The starting design was a 120-residue nanobody that sat with all three CDR loops against a DUF4265 domain-containing protein from Gammaproteobacteria. None of these binders was made or assayed, so structures and binding effects alike are predictions. Residues are numbered sequentially along each chain, not by an antibody scheme.

Target sequence: MYAVPLEGGAFILDNSPFYVYGISCCDKFEAIKKDDRLIFSKVLERGGHSTYRIKLPPGADHNYFLILWETLKRMGCTYEGSSSNTARLYAVDMAPSVNVEAAYAYLELKENDGAWVFEEGHYYDPQHGSVSIK

Starting nanobody: QVQLQESGGGLVQPGGSLRLSCAASGSTSIRPDMGWYRQTPGNQRELVATIKRSGTTIYADSLKGRFTISRENAENTVYLQMNSLKPEDTAIYYCKYERPRFFEPNPVYWGQGTQVTVSS

Backbone model:
Amino acid sequence: MYAVPLEGGAFILDNSPFYVYGISCCDKFEAIKKDDRLIFSKVLERGGHSTYRIKLPPGADHNYFLILWETLKRMGCTYEGSSSNTARLYAVDMAPSVNVEAAYAYLELKENDGAWVFEEGHYYDPQHGSVSIK
Amino acid sequence: QVQLQESGGGLVQPGGSLRLSCAASGSTSIRPDMGWYRQTPGNQRELVATIKRSGTTIYADSLKGRFTISRENAENTVYLQMNSLKPEDTAIYYCKYERPRFFEPNPVYWGQGTQVTVSS
């Protein structure tokens, strides 16, 4: 997870996170220093992105993912991959221009087929764009 | 956080029907797992019905055919249609809201409950 420091102890997230919930790429957030570590405190401003994660079945490789990925790519989604000893994990970024409900329906369709499992890291609801911290 | 508002409980005669509803608000998921549980005094909450984010429904075996869970198109409101009610269906009915997570325990939220009483 990469963040760019801003003035006043704020940060902006510049990639799609793998292991944290309630935050997406391009969100502006506050972190506090505790025992020489930076601890996430709260989101200050939403960038309008949503985050999902895909976990492949054991033994499935990156080429397997790429075949299924084409549909999400056409919807405007982007991804980052993570290496794992057990299963491949992909962080999916959905920019504000992405139709998140359509992309979600595809994620769900493939999960129902047994092609992968997925989770929601953070859903940006345009109707409730005020900050809500988890 | 997620807040759950239950409604539709009340007093009904045996053989009657009720429709419970549960609306979720707050920091909601686009499509959560939601369901209904019920509890009588001195007992653990027991499953009544669950609707998974996939649309798959799961019912307690003893209630299959009399109760139906459904979800509104907005995906944050669920209903429990209860038909052919019996005195043993008397309980507090609780809405459950859950979102799956890979790396943390699933967050679970419960409503305050709505009383259903079936008596002659």
């Amino acid at each position: 997870m990469y963040a760019v420091p801003l003035e006043g102890g704020a940060f902006i997230l510049d990639n799609s996170p793998f292991y944290v919930y309630g935050i997406s790429c391009c969100d502006k957030f506050e972190a506090i220093k505790k025992d020489d570590r930076l601890i996430f405190s709260k989101v200050l401003e939403r960038g309008g992105h949503s985050t999902y994660r895909i976990k492949l079945p054991p033994g499935a490789d990156h080429n397997y993912f790429l075949i299924l990925w084409e549909t999400l790519k056409r919807m405007g989604c982007t991804y980052e991959g993570s290496s794992s000893n057990t299963a491949r994990l992909y962080a999916v970024d959905m920019a504000p221009s992405v139709n998140v409900e359509a992309a979600y329906a595809y994620l769900e369709l493939k999960e129902n087929d047994g092609a992968w499992v997925f989770e929601e890291g953070h859903y940006y609801d345009p109707q409730h764009g005020s900050v809500s911290i988890k | 956080q997620v807040q759950l508002q239950e409604s539709g409980g009340g007093l009904v005669q045996p053989g009657g029907s009720l429709r419970l509803s549960c609306a979720a608000s707050g920091s909601t998921s686009i499509r959560p797992d939601m369901g209904w549980y019920r509890q009588t005094p001195g007992n653990q909450r027991e499953l009544v019905a669950t609707i998974k984010r996939s649309g798959t429904t799961i019912y307690a075996d003893s209630l299959k055919g009399r109760f139906t869970i459904s979800r509104e198109n907005a995906e944050n409101t669920v209903y429990l249609q209860m038909n052919s009610l019996k005195p043993e269906d008397t309980a507090i009915y609780y809405c459950k809201y859950e979102r799956p997570r890979f790396f943390e325990p699933n967050p679970v939220y419960w409503g305050q409950g709505t009383q259903v009483t079936v008596s002659s």

In CDR1, S29 and the backbone of I30 hydrogen-bonded to target E120. I30 lay against target V100, E101, Y104 and Y123, while R31 contacted target Y104 and formed a salt bridge with E108. In CDR2, the binder's R53 paired with target E111 and engaged F118, and the S54 backbone bonded to target E108. In CDR3, F102 nestled among target R53, K55, L89, V117, F118 and E119, while its neighbours R101, F103 and E104 gathered around target Y21.

Swapped into the starting design together, R101Q and Y109H did not appreciably alter predicted binding. At CDR3 position 101, glutamine rested on target Y21 as arginine had, and neither tyrosine nor histidine at binder position 109 made a lasting contact. The Y21 contact apparently did not need a positive charge. The starting design remained the parent sequence, meaning the best design so far and the basis of the next variant.

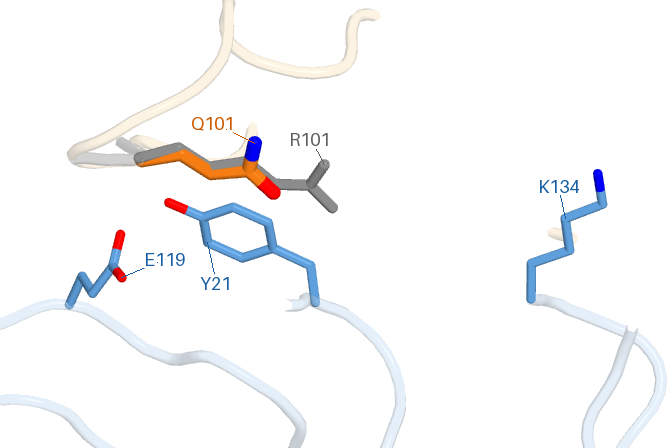
R101Q near target Y21, E119 and K134, with the old side chain gray, the new one orange and target residues blue. The close-ups each come from a single predicted structure, whose polar contacts are dashed; the description keeps to bonds found in a majority of the models.

Predicted affinity improved with S27E, which was carried forward. Serine at this CDR1 position had grazed target S132, whereas glutamate just reached target R46. Elsewhere, binder R31 lost its backbone hydrogen bond to target Y104. Attraction between the new carboxylate and the arginine was a plausible source of the gain, although their contact was marginal in this model.

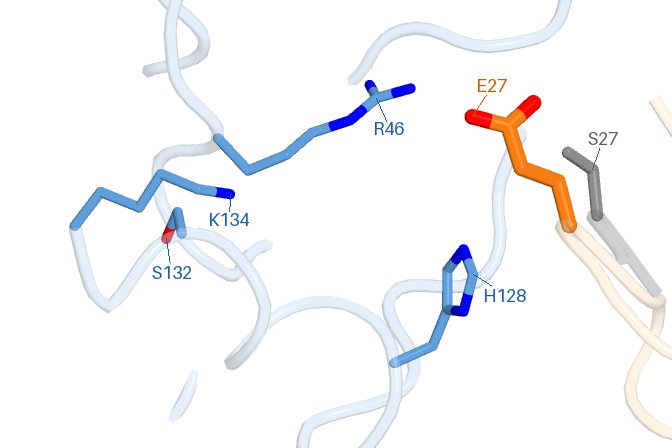
S27E with target R46, H128, S132 and K134.

The calculations placed T28I level with the parent sequence, and it was not kept. Threonine and isoleucine both only brushed target Y123, so a more hydrophobic side chain at this point in CDR1 seemed to find little to bury itself against.

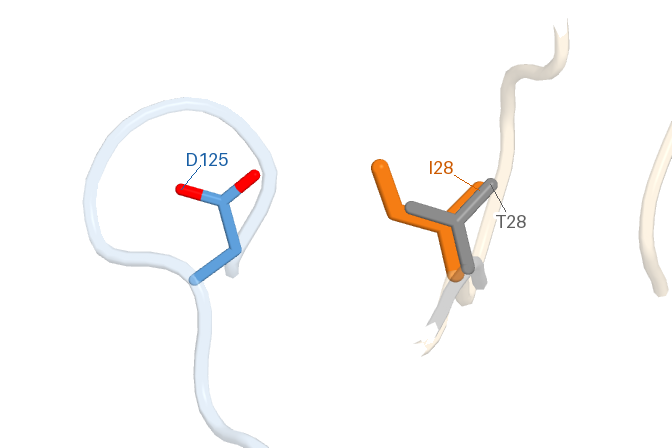
T28I shown with target D125.

With I30K, the binder was predicted to be on par with the parent sequence, which stayed unchanged. Lysine kept the backbone bond to target E120 and the contacts with E101, Y104 and Y123, but lost V100. Both it and binder R31 gained salt bridges to target E101. The new charge pairs may have only offset the cost of giving up a hydrophobic side chain.

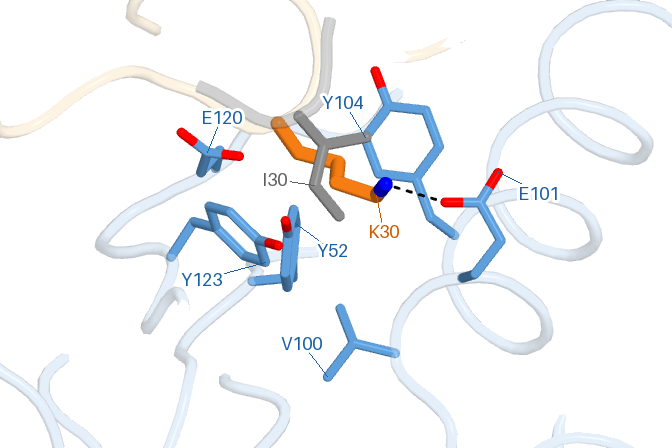
I30K among target V100, E101, Y104, E120 and Y123.

The I30F variant was expected to associate with the target more readily than the parent sequence, and it took over that role. Phenylalanine also lost target V100 while keeping E101, Y104, Y123 and the backbone bond to E120. Since it gained no new partner, the benefit probably came from fit: a broad aromatic ring suits a surface lined by tyrosines.

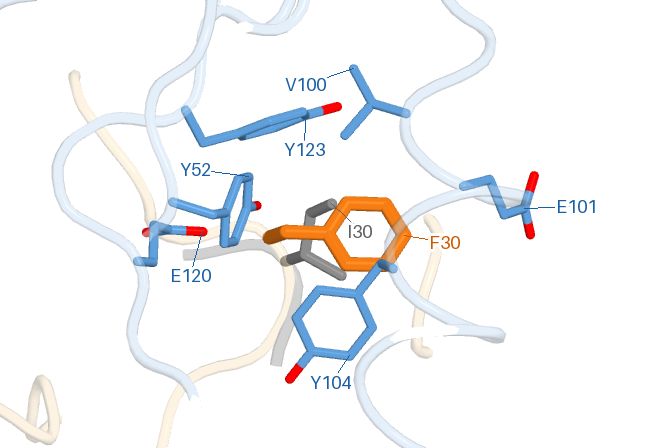
I30F among target V100, E101, Y104, E120 and Y123.

Introduced into the parent sequence, S29Y severely impaired predicted binding and was dropped. The small CDR1 serine had hydrogen-bonded to target E120. The tyrosine variant could not be placed reliably on the target, so its contacts are unknown, but the ring may have been too large for the space.

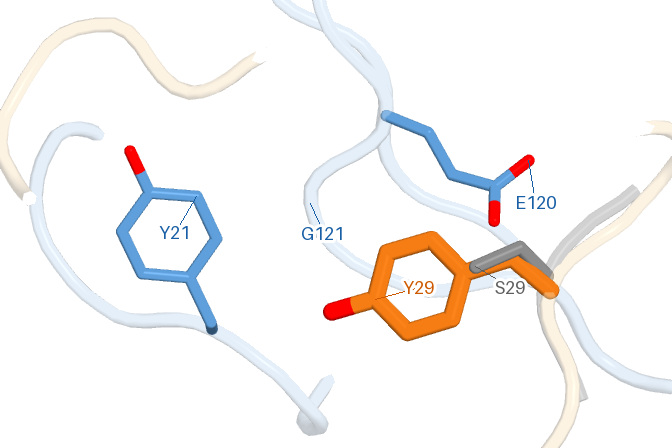
S29Y with target Y21, E120 and G121.

Predicted affinity improved greatly when R31K and F103V were made together, and both entered the parent sequence. In CDR1, lysine preserved arginine's contact with target Y104 and its salt bridge to E108. In CDR3, valine kept the backbone bond to target Y21 but gave up phenylalanine's contacts with Y19 and L89, and binder E104 came away from target Y21. These losses did not explain the gain, and neither substitution could be credited alone.

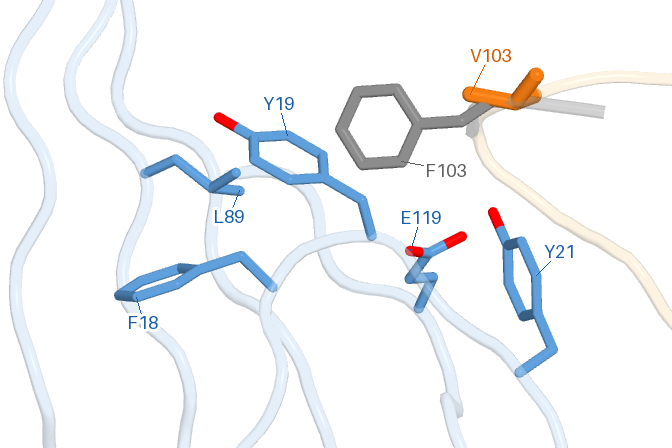
F103V with target F18, Y19, Y21, L89 and E119.

Modelling put F102K far below the parent sequence, so phenylalanine stayed. Its ring had lain against target R53, K55, L89, V117, F118 and E119, with a backbone bond to E119. The lysine variant gave no dependable bound structure. A likely reason was that it removed a broad nonpolar surface and brought a positive charge toward the target's own R53 and K55.

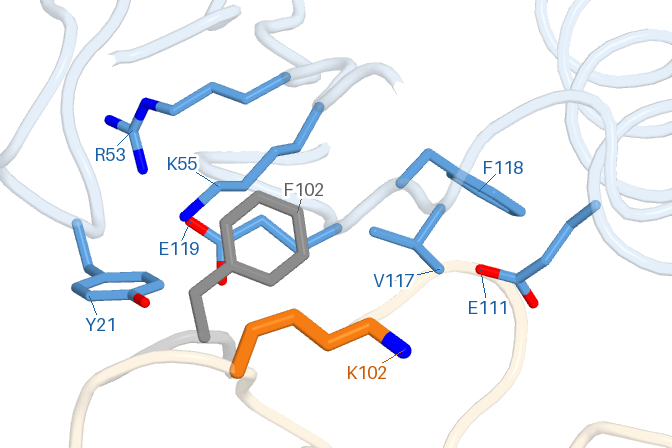
F102K with target R53, K55, V117, F118 and E119.

F30R was predicted to make a poorer binder than the parent sequence and was set aside. Arginine formed a salt bridge with target E101 and retained Y104, Y123 and the backbone bond to E120. Lysine had earlier only matched isoleucine here, so the results together suggested that an aromatic ring was worth more at this CDR1 position than a charge pair.

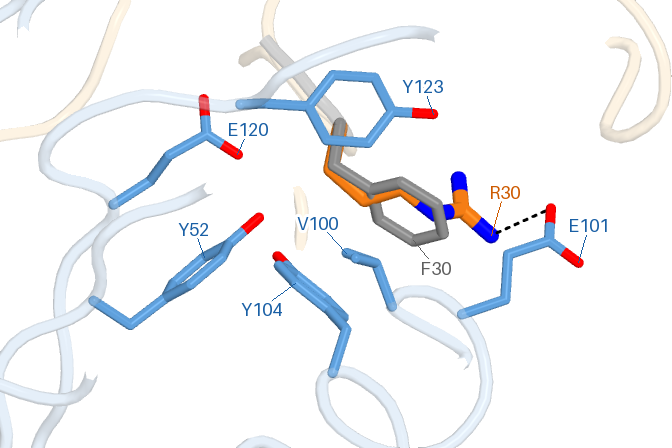
F30R among target V100, E101, Y104, E120 and Y123.

The G26P variant was computed to associate less readily than the parent sequence and was not adopted. Glycine at the start of CDR1 had only skimmed target H128, and proline settled against it more fully. The added contact did not account for the decline, but proline restricts the backbone and may have disfavoured a loop shape that glycine allowed.

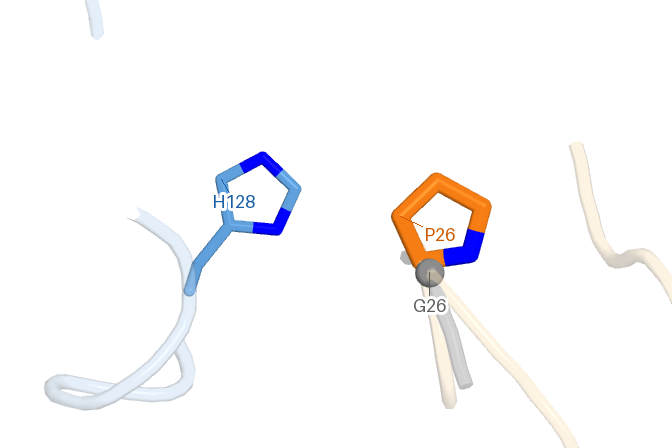
G26P beside target H128.

Placed in the parent sequence, E27T weakened predicted binding, and glutamate was retained. By this stage binder E27 formed a salt bridge with target R46, whereas the shorter, neutral threonine held no consistent contact. With serine also ranking below glutamate, this supported the idea that the position benefited from a negative charge within reach of R46.

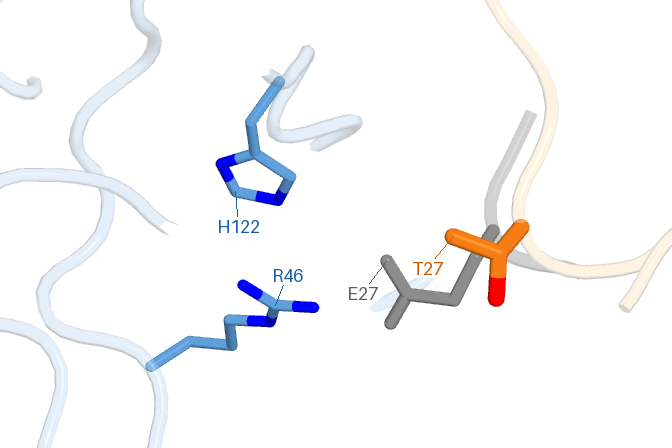
E27T with target R46 and H122.

Predicted affinity was compromised by S29T, so serine remained. Threonine still hydrogen-bonded to target E120, leaving no lost contact to blame. Its extra methyl group may have crowded the site or strained CDR1, a reading consistent with the much larger penalty for tyrosine.

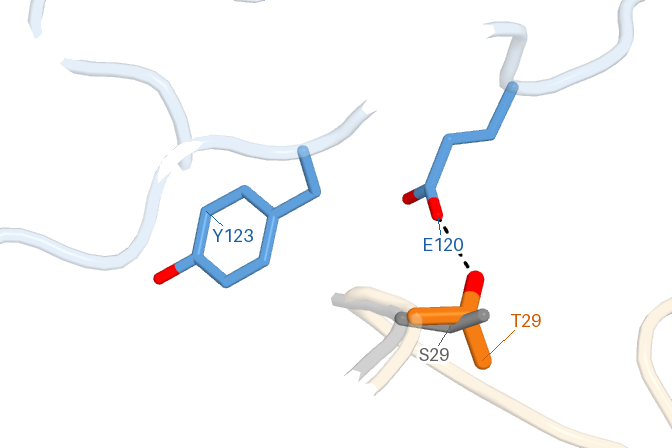
S29T with target E120 and Y123.

S54T ranked level with the parent sequence in the predictions and was not carried forward. The CDR2 serine was by now only in glancing contact with target E108, and threonine behaved the same way. The methyl group that had been costly at binder position 29 seemed to have room at this looser site.

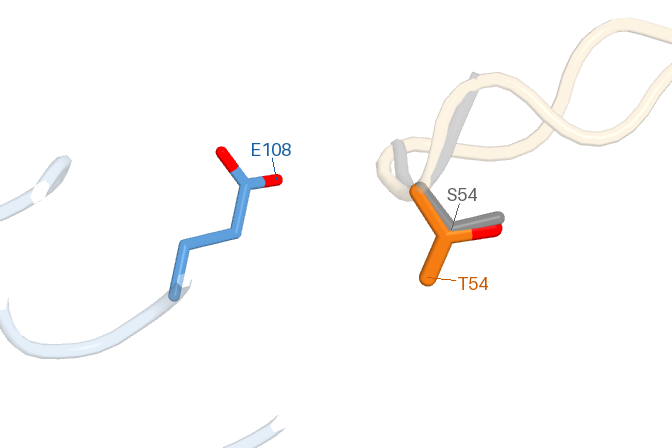
S54T beside target E108.

With F102V, the binder was predicted to be far poorer than the parent sequence, and the substitution was discarded. Valine kept target K55, V117, F118 and E119, including the backbone bond, but lost target R53 and L89, and the nanobody shifted on the surface. Hydrophobicity alone appeared insufficient at this CDR3 position, which probably needed the reach and flat face of the ring.

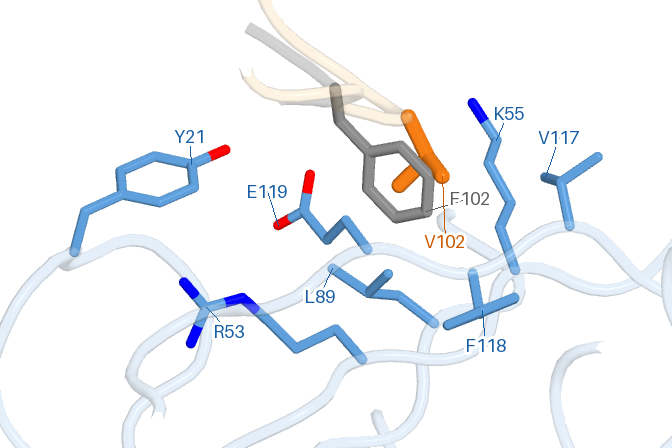
F102V with target R53, K55, L89, V117, F118 and E119.

The R101L variant was expected to bind less readily than the parent sequence and was not kept. Leucine stayed on target Y21 and added a contact with E119, while binder R99 gained both packing and a hydrogen bond with target Y21. The extra contacts did not explain the result. Because glutamine had been tolerated alongside Y109H, one possibility was that this CDR3 position preferred a polar side chain near the acidic E119.

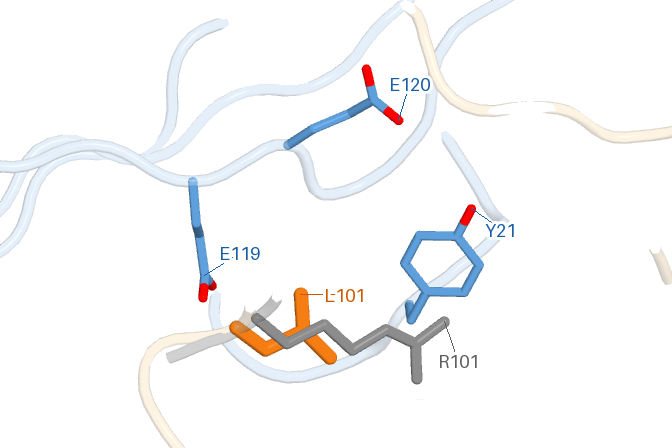
R101L with target Y21, E119 and E120.

The best design overall carried S27E, I30F, R31K and F103V. It was predicted to bind far better than the starting nanobody, and its interface was modelled with confidence.

Final nanobody: QVQLQESGGGLVQPGGSLRLSCAASGETSFKPDMGWYRQTPGNQRELVATIKRSGTTIYADSLKGRFTISRENAENTVYLQMNSLKPEDTAIYYCKYERPRFVEPNPVYWGQGTQVTVSS

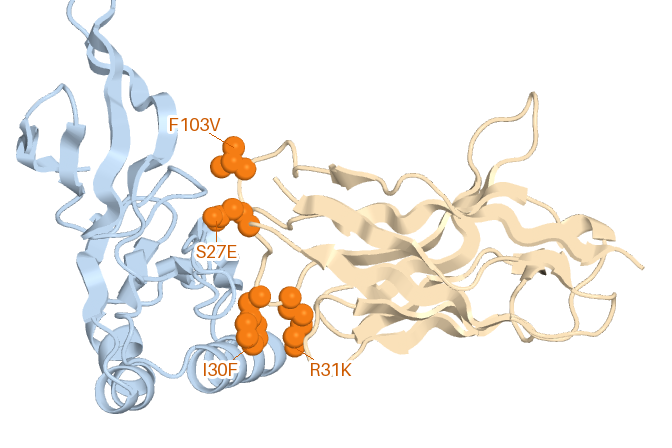
The final complex, with the target pale blue, the binder pale orange and the side chains that differ from the start as orange spheres.

The predictions favoured a binder with two aromatic anchors: F102 against the target's strands, from R53, K55 and L89 across to V117, F118 and E119, and F30 against target E101, Y104 and Y123. Around them, they favoured a small serine at binder position 29 to bond with target E120 and a glutamate at 27 to pair with target R46. Basic residues met the acidic helix, binder K31 at target E108 and binder R53 at target E111, although neither charge was ever removed to test its worth. Binder R101 and the V103 backbone held target Y21, with V103 and K31 supported only as a pair.

The substitutions to avoid, by the same predictions, were lysine or valine at 102, added bulk at 29, arginine in place of the ring at 30, loss of the acid at 27, proline at 26 and leucine at 101. Positions 28 and 54 tolerated the substitutions tried without benefiting. Added contacts were a poor guide to predicted binding on this target, where the size, shape and charge of each side chain appeared to matter more.